# Editing a nanobody against a DUF6086 family protein

Target, a DUF6086 family protein from an unclassified Undibacterium: MGYWIGIGDKSIWQPSLTIGKLFIAQIRVMENVLKLESGFVEQASDMFDIHEDQLNVFIAKLCEFQTESRHVVLKSQLLPTLAIMIELFKRVNSGNFEKLLVSEELLAISAEVSKSMPS

Starting nanobody binder, numbered sequentially along its chain: QVQLQESGGGLVQAGGSLRLSCAASGSISSIYLMGWYRQAPGKEREFVAGILRNGRALYADSVKGRFTISRDNAKNTVYLQMNSLKPEDTAVYYCAVALRYNPRPKYVSEEAYDYWGQGTQVTVSS

Structure prediction before any mutation:
């Protein structure tokens, strides 16, 4: 049994235990860096609820950070987590996706990882 | 508007099992969240287990692996199978439900629940 990440009773992503732990840990680090709540709210050790209004703000800021930075290390550090978040955002709020500042590289990586992100 | 009826409590020896039931009745189209809380003498009421409409469950660490929550949506009934009971499980067990999703409160918080049962006593002897 892995992690459950959803909204209400709708499942958005069910990663393995290891992938889920890693993803959430990365999100918590990014919350601290940005001084923002991400919208991933722990309901149990393996169950998270997505608060859409917080997620919308958080991902927009991360995308801006990743796209506008000239620092190669920072851009590289953000890509893996942000690629997953792009797919989650599409599942949660596809109507606002076009407002995100997303590079072609990020879109390509997100499309690839999405193939292994069961709902 | 919603009434909760708990049953299945009683006296059991340590290591034994009990199964609690709670049926919800009244003006109900669906129930989003069903849960169990308990309160031992001289202690605050604490979360035991909760279950979403889709069957996803969560447990307090103290009962994980020993207790199993389940629900029957057609009967608006939640169950708590309690195995490997210990004297520290002795408490009044309360059923609680929320009819609709509310994103604000955590499911372990009493604030997440709209209606409460009157409680059923579980006593585990050594």
């Amino acid at each position: 049994m892995g992690y459950w990440i959803g909204i209400g009773d709708k499942s958005i992503w069910q990663p393995s235990l290891t992938i889920g732990k890693l993803f959430i840990a990365q999100i918590r680090v990014m919350e601290n860096v940005l001084k923002l709540e991400s919208g991933f709210v722990e309901q149990a050790s393996d169950m998270f609820d997505i608060h859409e209004d917080q997620l919308n703000v958080f991902i927009a800021k991360l995308c801006e950070f990743q796209t506008e930075s000239r620092h190669v290390v920072l851009k590289s550090q953000l890509l893996p987590t942000l690629a997953i978040m792009i797919e989650l955002f599409k599942r949660v709020n596809s109507g606002n996706f076009e407002k995100l500042l997303v590079s072609e590289e990020l879109l390509a990586i997100s499309a690839e990882v999405s193939k292994s992100m069961p709902s | 508007q919603v009434q909760l009826q708990e049953s299945g409590g009683g006296l059991v020896q340590a290591g034994g099992s009990l199964r609690l039931s709670c049926a919800a009745s009244g003006s109900i189209s669906s129930i989003y969240l069903m849960g169990w809380y308990r309160q031992a003498p001289g202690k605050e009421r604490e979360f035991v287990a909760g279950i979403l409409r889709n069957g996803r469950a969560l447990y307090a660490d103290s009962v994980k692996g020993r207790f199993t929550i389940s629900r029957d949506n057609a009967k608006n009934t939640v169950y708590l199978q309690m195995n490997s009971l210990k004297p520290e499980d002795t408490a009044v067990y309360y059923c609680a439900v929320a009819l609709r999703y509310n994103p604000r409160p955590k499911y372990v918080s009493e604030e997440a629940y709209d209606y409460w049962g009157q409680g059923t006593q579980v006593t585990v002897s050594s």

All structures and binding effects here are computed rather than measured, and may be mistaken.

## Design 1: Arg53 to Gln, Asn54 to Ser

After these two CDR2 edits, does the binder attach better than before?

Prediction: No, it attaches less well.

Binder Arg53 forms a salt bridge with target Asp9, while binder Asn54 hydrogen-bonds to that residue's backbone. The variant cannot be placed reliably, but losing the positive charge and shortening its neighbour may loosen this grip. The starting binder remains the current lead.

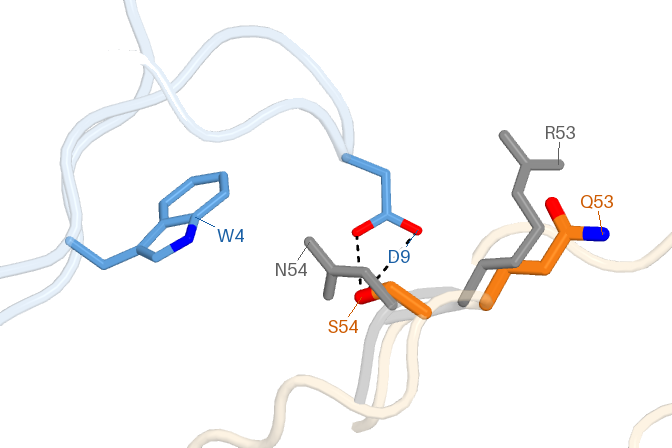
Arg53 to Gln and Asn54 to Ser beside target Trp4 and Asp9, with old side chains gray, new ones orange and target residues blue. Only one of the repeated predictions is pictured each time, with dashes for its possible hydrogen bonds; some don't hold up in repeat predictions, and the text doesn't count them.

## Design 2: Arg56 to Tyr, Pro105 to Thr, Tyr101 to Lys

Does this variant lose affinity for the target?

Prediction: Yes, much affinity is lost.

In the current lead, Arg56 pairs with target Asp46, Pro105 grazes target Gln43, and Tyr101 lies against target Ile7, Gly8 and Asp49, hydrogen-bonding to the last. The variant's binding position is uncertain, and no single edit can be blamed.

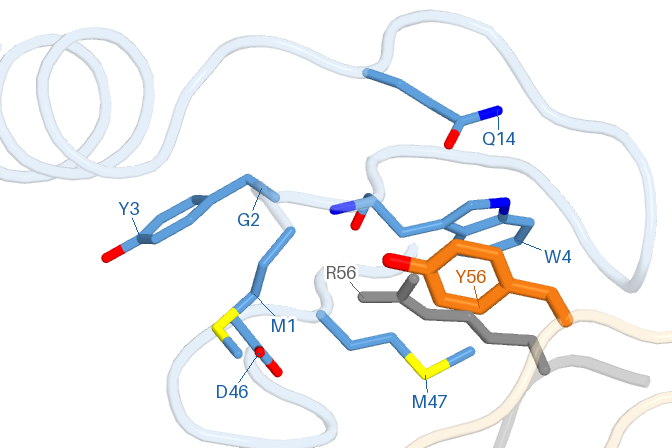
Arg56 to Tyr, with target residues including Trp4, Asp46 and Met47.

## Design 3: Tyr32 to Phe, Arg56 to Tyr, Leu58 to Phe

Would these edits likely compromise the binder's hold?

Prediction: Unlikely; the hold would probably tighten greatly. This becomes the current lead.

Binder Tyr56 gives up arginine's salt bridge and hydrogen bond to target Asp46 but still rests against target Trp4 and Met47. Binder Phe58 keeps leucine's contact with target Ala44 and also reaches Met47. In CDR1, Phe32 stays against target Gly8 and Asp9, without the hydrogen bond to Gly8. The binder's unedited Leu52 now meets target Trp4, Asp9 and Met47.

Aromatic rings plausibly suit this largely nonpolar patch, though the credit belongs to the edits together.

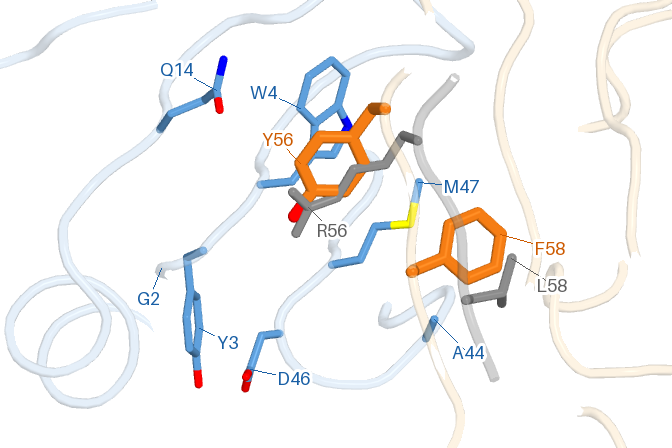
Arg56 to Tyr and Leu58 to Phe near target Trp4, Ala44, Asp46 and Met47.

## Design 4: Phe58 to Val, Lys106 to His

Do these edits make the nanobody a weaker binder?

Prediction: Yes, far weaker.

Binder Phe58 covers target Ala44 and Met47, whereas binder Lys106 only skims target Glu42 and Gln43. No dependable arrangement emerges for the variant. Valine may be too short to replace the ring, although histidine could also contribute.

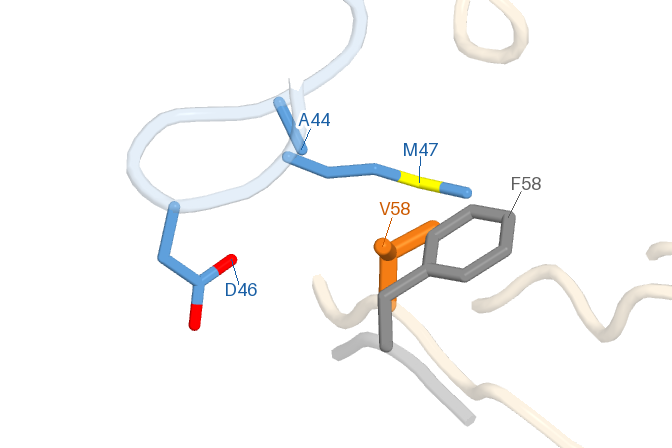
Phe58 to Val beside target Ala44, Asp46 and Met47.

## Design 5: Phe32 to Tyr, Lys106 to Arg

Imagine the current lead with only these edits. How would its affinity compare?

Prediction: Much lower affinity.

With its hydroxyl restored, binder Tyr32 adds hydrogen bonds to the backbone of target Gly8 and Asp9. Binder Arg106 adds one to the backbone of target Glu42, while binder Arg53 loses its packing against Asp9. These contacts do not readily explain so large a drop.

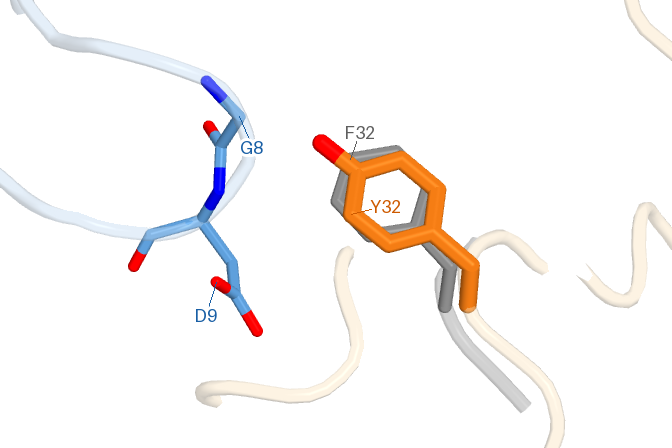
Phe32 to Tyr beside target Gly8 and Asp9.

## Design 6: Leu33 to Ile, Lys106 to Ala

What do these edits do to the strength of the complex?

Prediction: They strengthen it. Both are carried into the current lead.

Binder Ala106 settles against target Gln43, which lysine only brushed. Elsewhere, binder Val108 gains a backbone-to-backbone hydrogen bond with Gln43, and binder Lys64 gains a salt bridge with target Asp46.

A small side chain may let CDR3 sit closer to this target strand. Binder position 33 makes no lasting contact before or after, but could act indirectly.

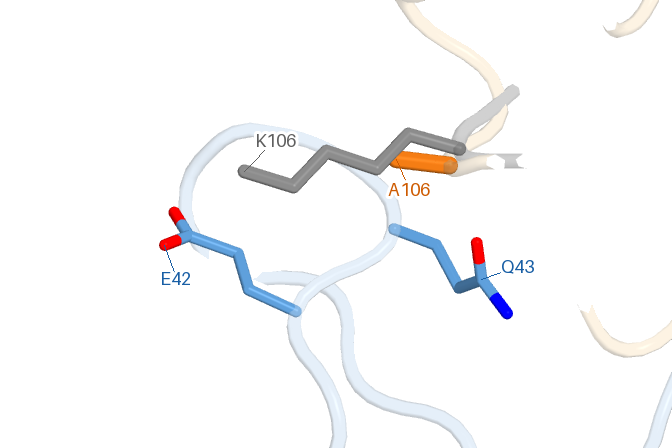
Lys106 to Ala beside target Glu42 and Gln43.

## Design 7: Arg100 to Ser, Pro105 to Thr

Does the binder attach better after these CDR3 edits?

Prediction: No, about as before. The current lead stays.

Neither arginine nor serine at binder position 100 consistently reaches the target, and Thr105, like proline, only grazes target Gln43. Such peripheral positions seem tolerant, even though binder Pro103 loses a backbone hydrogen bond to Gln43 and its packing against target His51.

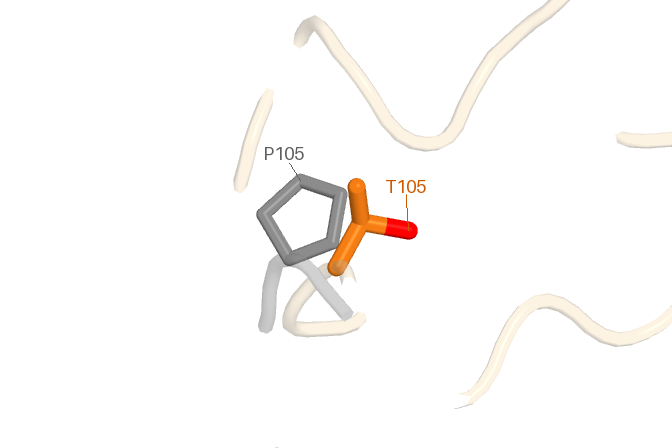
Pro105 to Thr, with no target residue near enough to draw.

## Design 8: Arg100 to Ser, Tyr101 to Lys, Ala112 to Ser

Does this variant lose affinity?

Prediction: Yes, a great deal.

Binder Lys101 still touches target Gly8, but replaces tyrosine's packing and hydrogen bond at target Asp49 with a salt bridge. Binder Lys64 and Pro103 also lose contacts. Since binder positions 100 and 112 have no stable contact either way, the likeliest reading is that a charge pair cannot replace the ring.

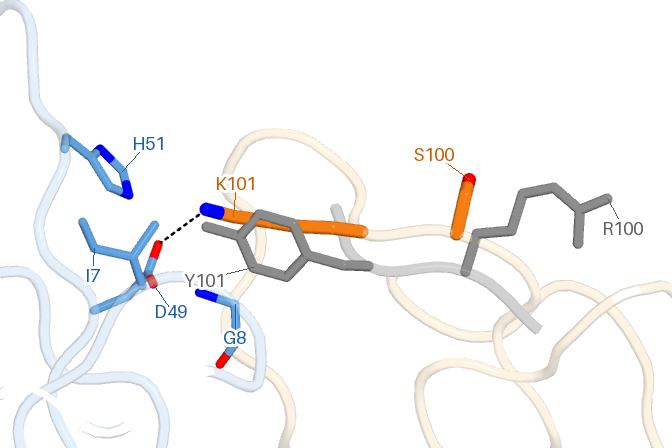
Tyr101 to Lys and Arg100 to Ser, with target Ile7, Gly8, Asp49 and His51.

## Design 9: Leu52 to Val, Tyr56 to Arg, Phe58 to Leu

Would these CDR2 edits likely compromise the hold?

Prediction: Yes, they would likely loosen it.

All three binder positions lose contact with target Met47. Val52 also loses target Trp4, and Leu58 only skims target Gln43 and Ala44. Binder Lys64, Pro103 and Ala106 shed contacts too. This suggests that the flexible, nonpolar methionine is best surrounded by bulky hydrophobic groups.

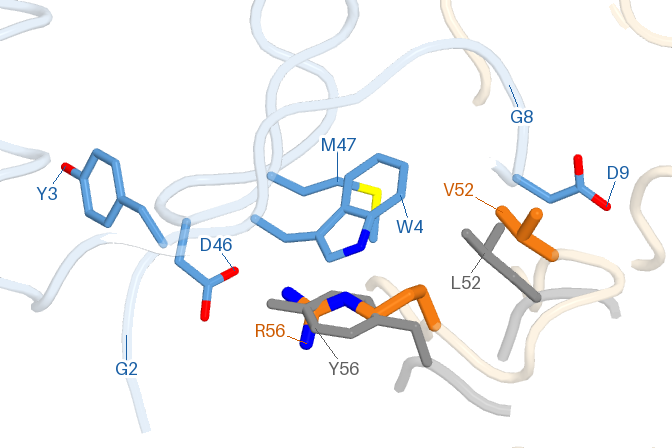
Tyr56 to Arg and Leu52 to Val near target Trp4, Asp9, Asp46 and Met47.

## Design 10: Phe32 to Ile, Arg104 to Trp, Tyr107 to Asn

Do these edits make a weaker binder?

Prediction: Yes, much weaker.

In the current lead, Phe32 lies against target Gly8 and Asp9, Arg104 hydrogen-bonds to target His51, and Tyr107 spans target Gln43 and Met47. The edits remove two rings and replace a flexible charged group with a rigid, bulky one. Without a trustworthy model of this complex, the cause remains open.

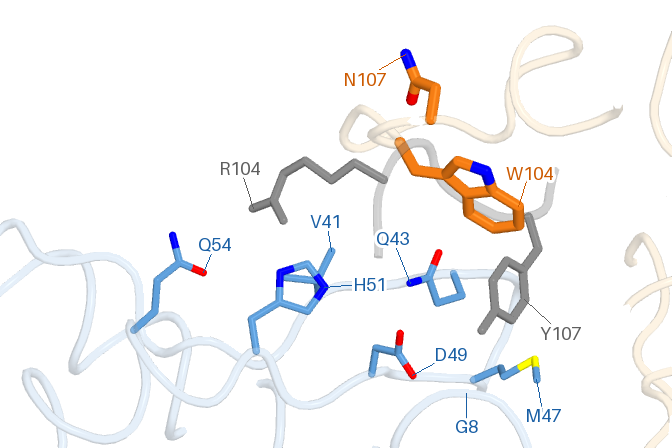
Arg104 to Trp and Tyr107 to Asn, overlaid on the earlier design's pose, near target Gln43, Met47 and His51.

## Design 11: Leu52 to Lys, Tyr107 to Pro

Picture a binder differing from the current lead only by these edits. How would its affinity compare?

Prediction: Lower affinity.

Binder Lys52 still meets target Trp4 and Met47, trading contact with target Asp9 for a hydrogen bond to the backbone of target Gly8. Binder Pro107 touches target Gln43 but loses Met47, and the backbone hydrogen bonds from binder positions 103, 107 and 108 to Gln43 disappear. Proline lacks a backbone NH and restricts the chain's shape, which may disrupt this pairing.

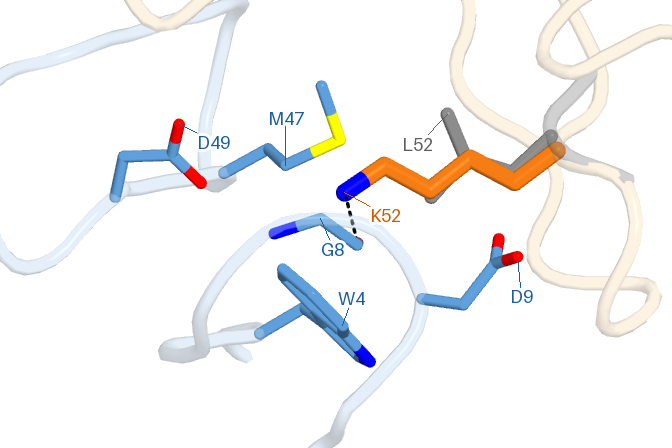
Leu52 to Lys near target Trp4, Gly8, Asp9 and Met47.

## Design 12: Tyr101 to Lys, Ala112 to Ser

What does this pair do to the strength of the complex?

Prediction: It weakens the complex greatly.

Here binder Lys101 has no persistent partner, giving up tyrosine's contacts with target Gly8 and Asp49. Binder position 112 remains unengaged, and Lys64 and Pro103 again lose contacts. Because Arg100 is retained, the drop does not require the edit at position 100 seen in design 8.

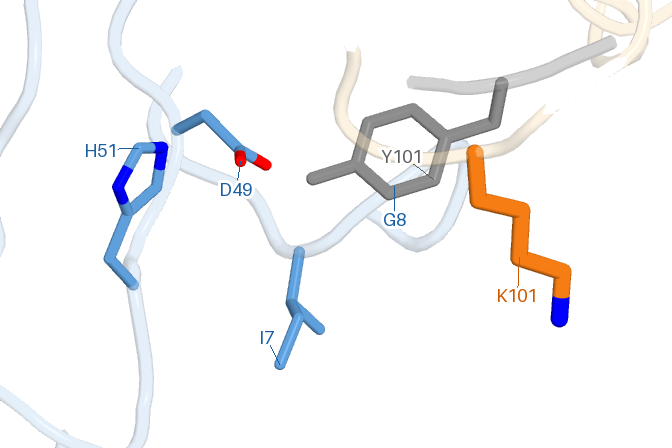
Tyr101 to Lys, with target Ile7, Gly8, Asp49 and His51.

## Design 13: Phe32 to Trp, Phe58 to Asn, Tyr101 to Trp

With these edits, does the binder attach better?

Prediction: No, far less well.

Binder Phe32 and Tyr101 both adjoin target Gly8, where two tryptophans might be crowded. Polar Asn58 may also be a poor match for target Ala44 and Met47. Both ideas are tentative, since the variant's placement is unresolved.

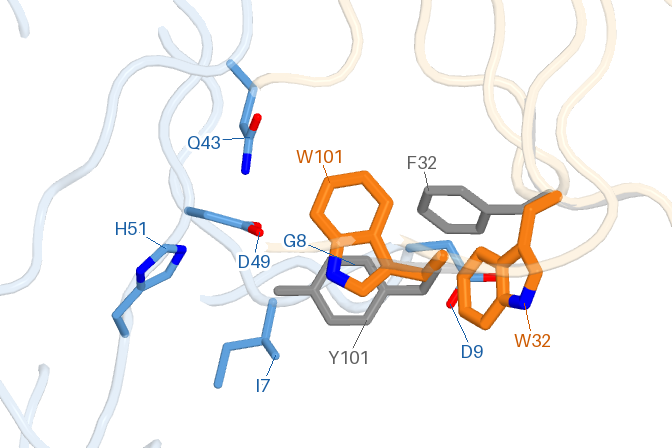
Tyr101 to Trp and Phe32 to Trp, overlaid on the earlier design's pose, near target Gly8, Asp9 and Asp49.

## Design 14: Tyr101 to Lys, Ala106 to Thr, Tyr107 to Gly

Does this CDR3 variant lose affinity?

Prediction: Yes, the loss is large.

The binder gives up one ring facing target Gly8 and Asp49 and another facing target Gln43 and Met47, while a branched residue replaces the alanine beside Gln43. No convincing bound structure results. Lost packing and glycine's flexibility could both contribute.

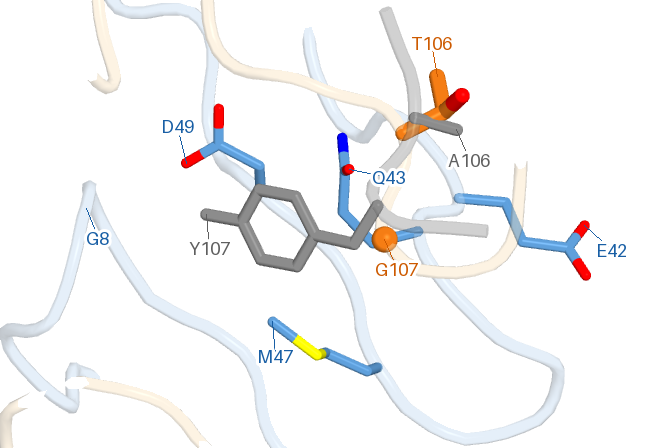
Tyr107 to Gly and Ala106 to Thr near target Glu42, Gln43 and Met47.

## Design 15: Arg100 to Ser, Tyr101 to Lys

Would this pair likely compromise the binder's hold?

Prediction: Yes, probably severely.

Neither new residue steadily engages the target, so tyrosine's contacts with target Gly8 and Asp49 vanish. Binder Lys64 loses its salt bridge, and Pro103 its hydrogen bond to target Gln43. Ser100 is tolerated in design 7, which points to Lys101 as the likely cause.

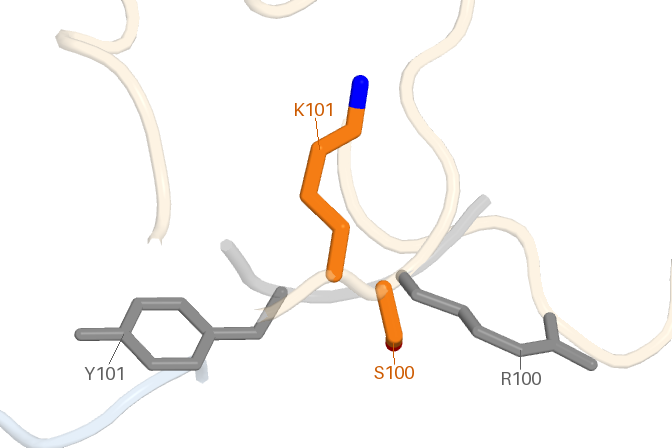
Tyr101 to Lys and Arg100 to Ser, with the old binder overlaid on the new pose and no target residue near enough to draw.

## The overall best design

Design 6 is the best, with predicted binding far stronger than at the start and a moderately confident modelled interface. It carries Tyr32 to Phe, Leu33 to Ile, Arg56 to Tyr, Leu58 to Phe and Lys106 to Ala.

Final sequence: QVQLQESGGGLVQAGGSLRLSCAASGSISSIFIMGWYRQAPGKEREFVAGILRNGYAFYADSVKGRFTISRDNAKNTVYLQMNSLKPEDTAVYYCAVALRYNPRPAYVSEEAYDYWGQGTQVTVSS

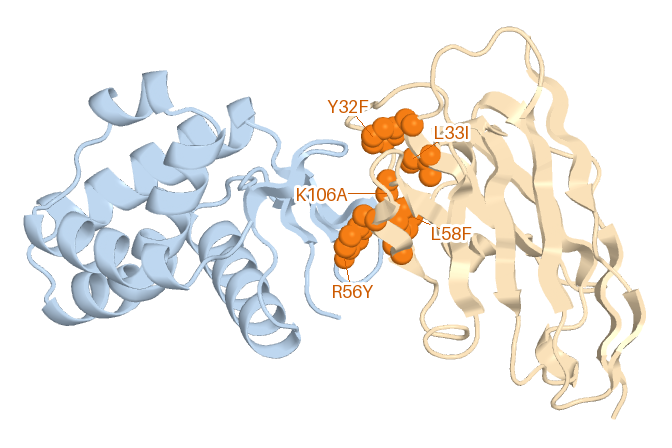
The whole final complex, with the target pale blue, the binder pale orange and side chains that differ from the start as orange spheres.

## What this target wants from a binder

Every design combines edits, so preferences at single positions are inferred. The predictions favor hydrophobic and aromatic coverage of target Trp4, Ala44 and Met47, supplied by binder Leu52, Tyr56 and Phe58. At the target's Gly8 and Asp9 loop, they favor binder Phe32, positively charged Arg53 and hydrogen-bonding Asn54.

In CDR3, they favor Tyr101, whose ring and hydroxyl suit target Gly8 and Asp49, along with a small Ala106 and an aromatic Tyr107. The backbone of binder residues 107 and 108 should stay free to pair with target Gln43, while binder positions 100 and 105 appear more forgiving.

The predictions argue against lysine at binder position 101, smaller side chains at 58 and removing the ring at 107. They also caution against assuming that an added hydrogen bond or salt bridge means tighter binding.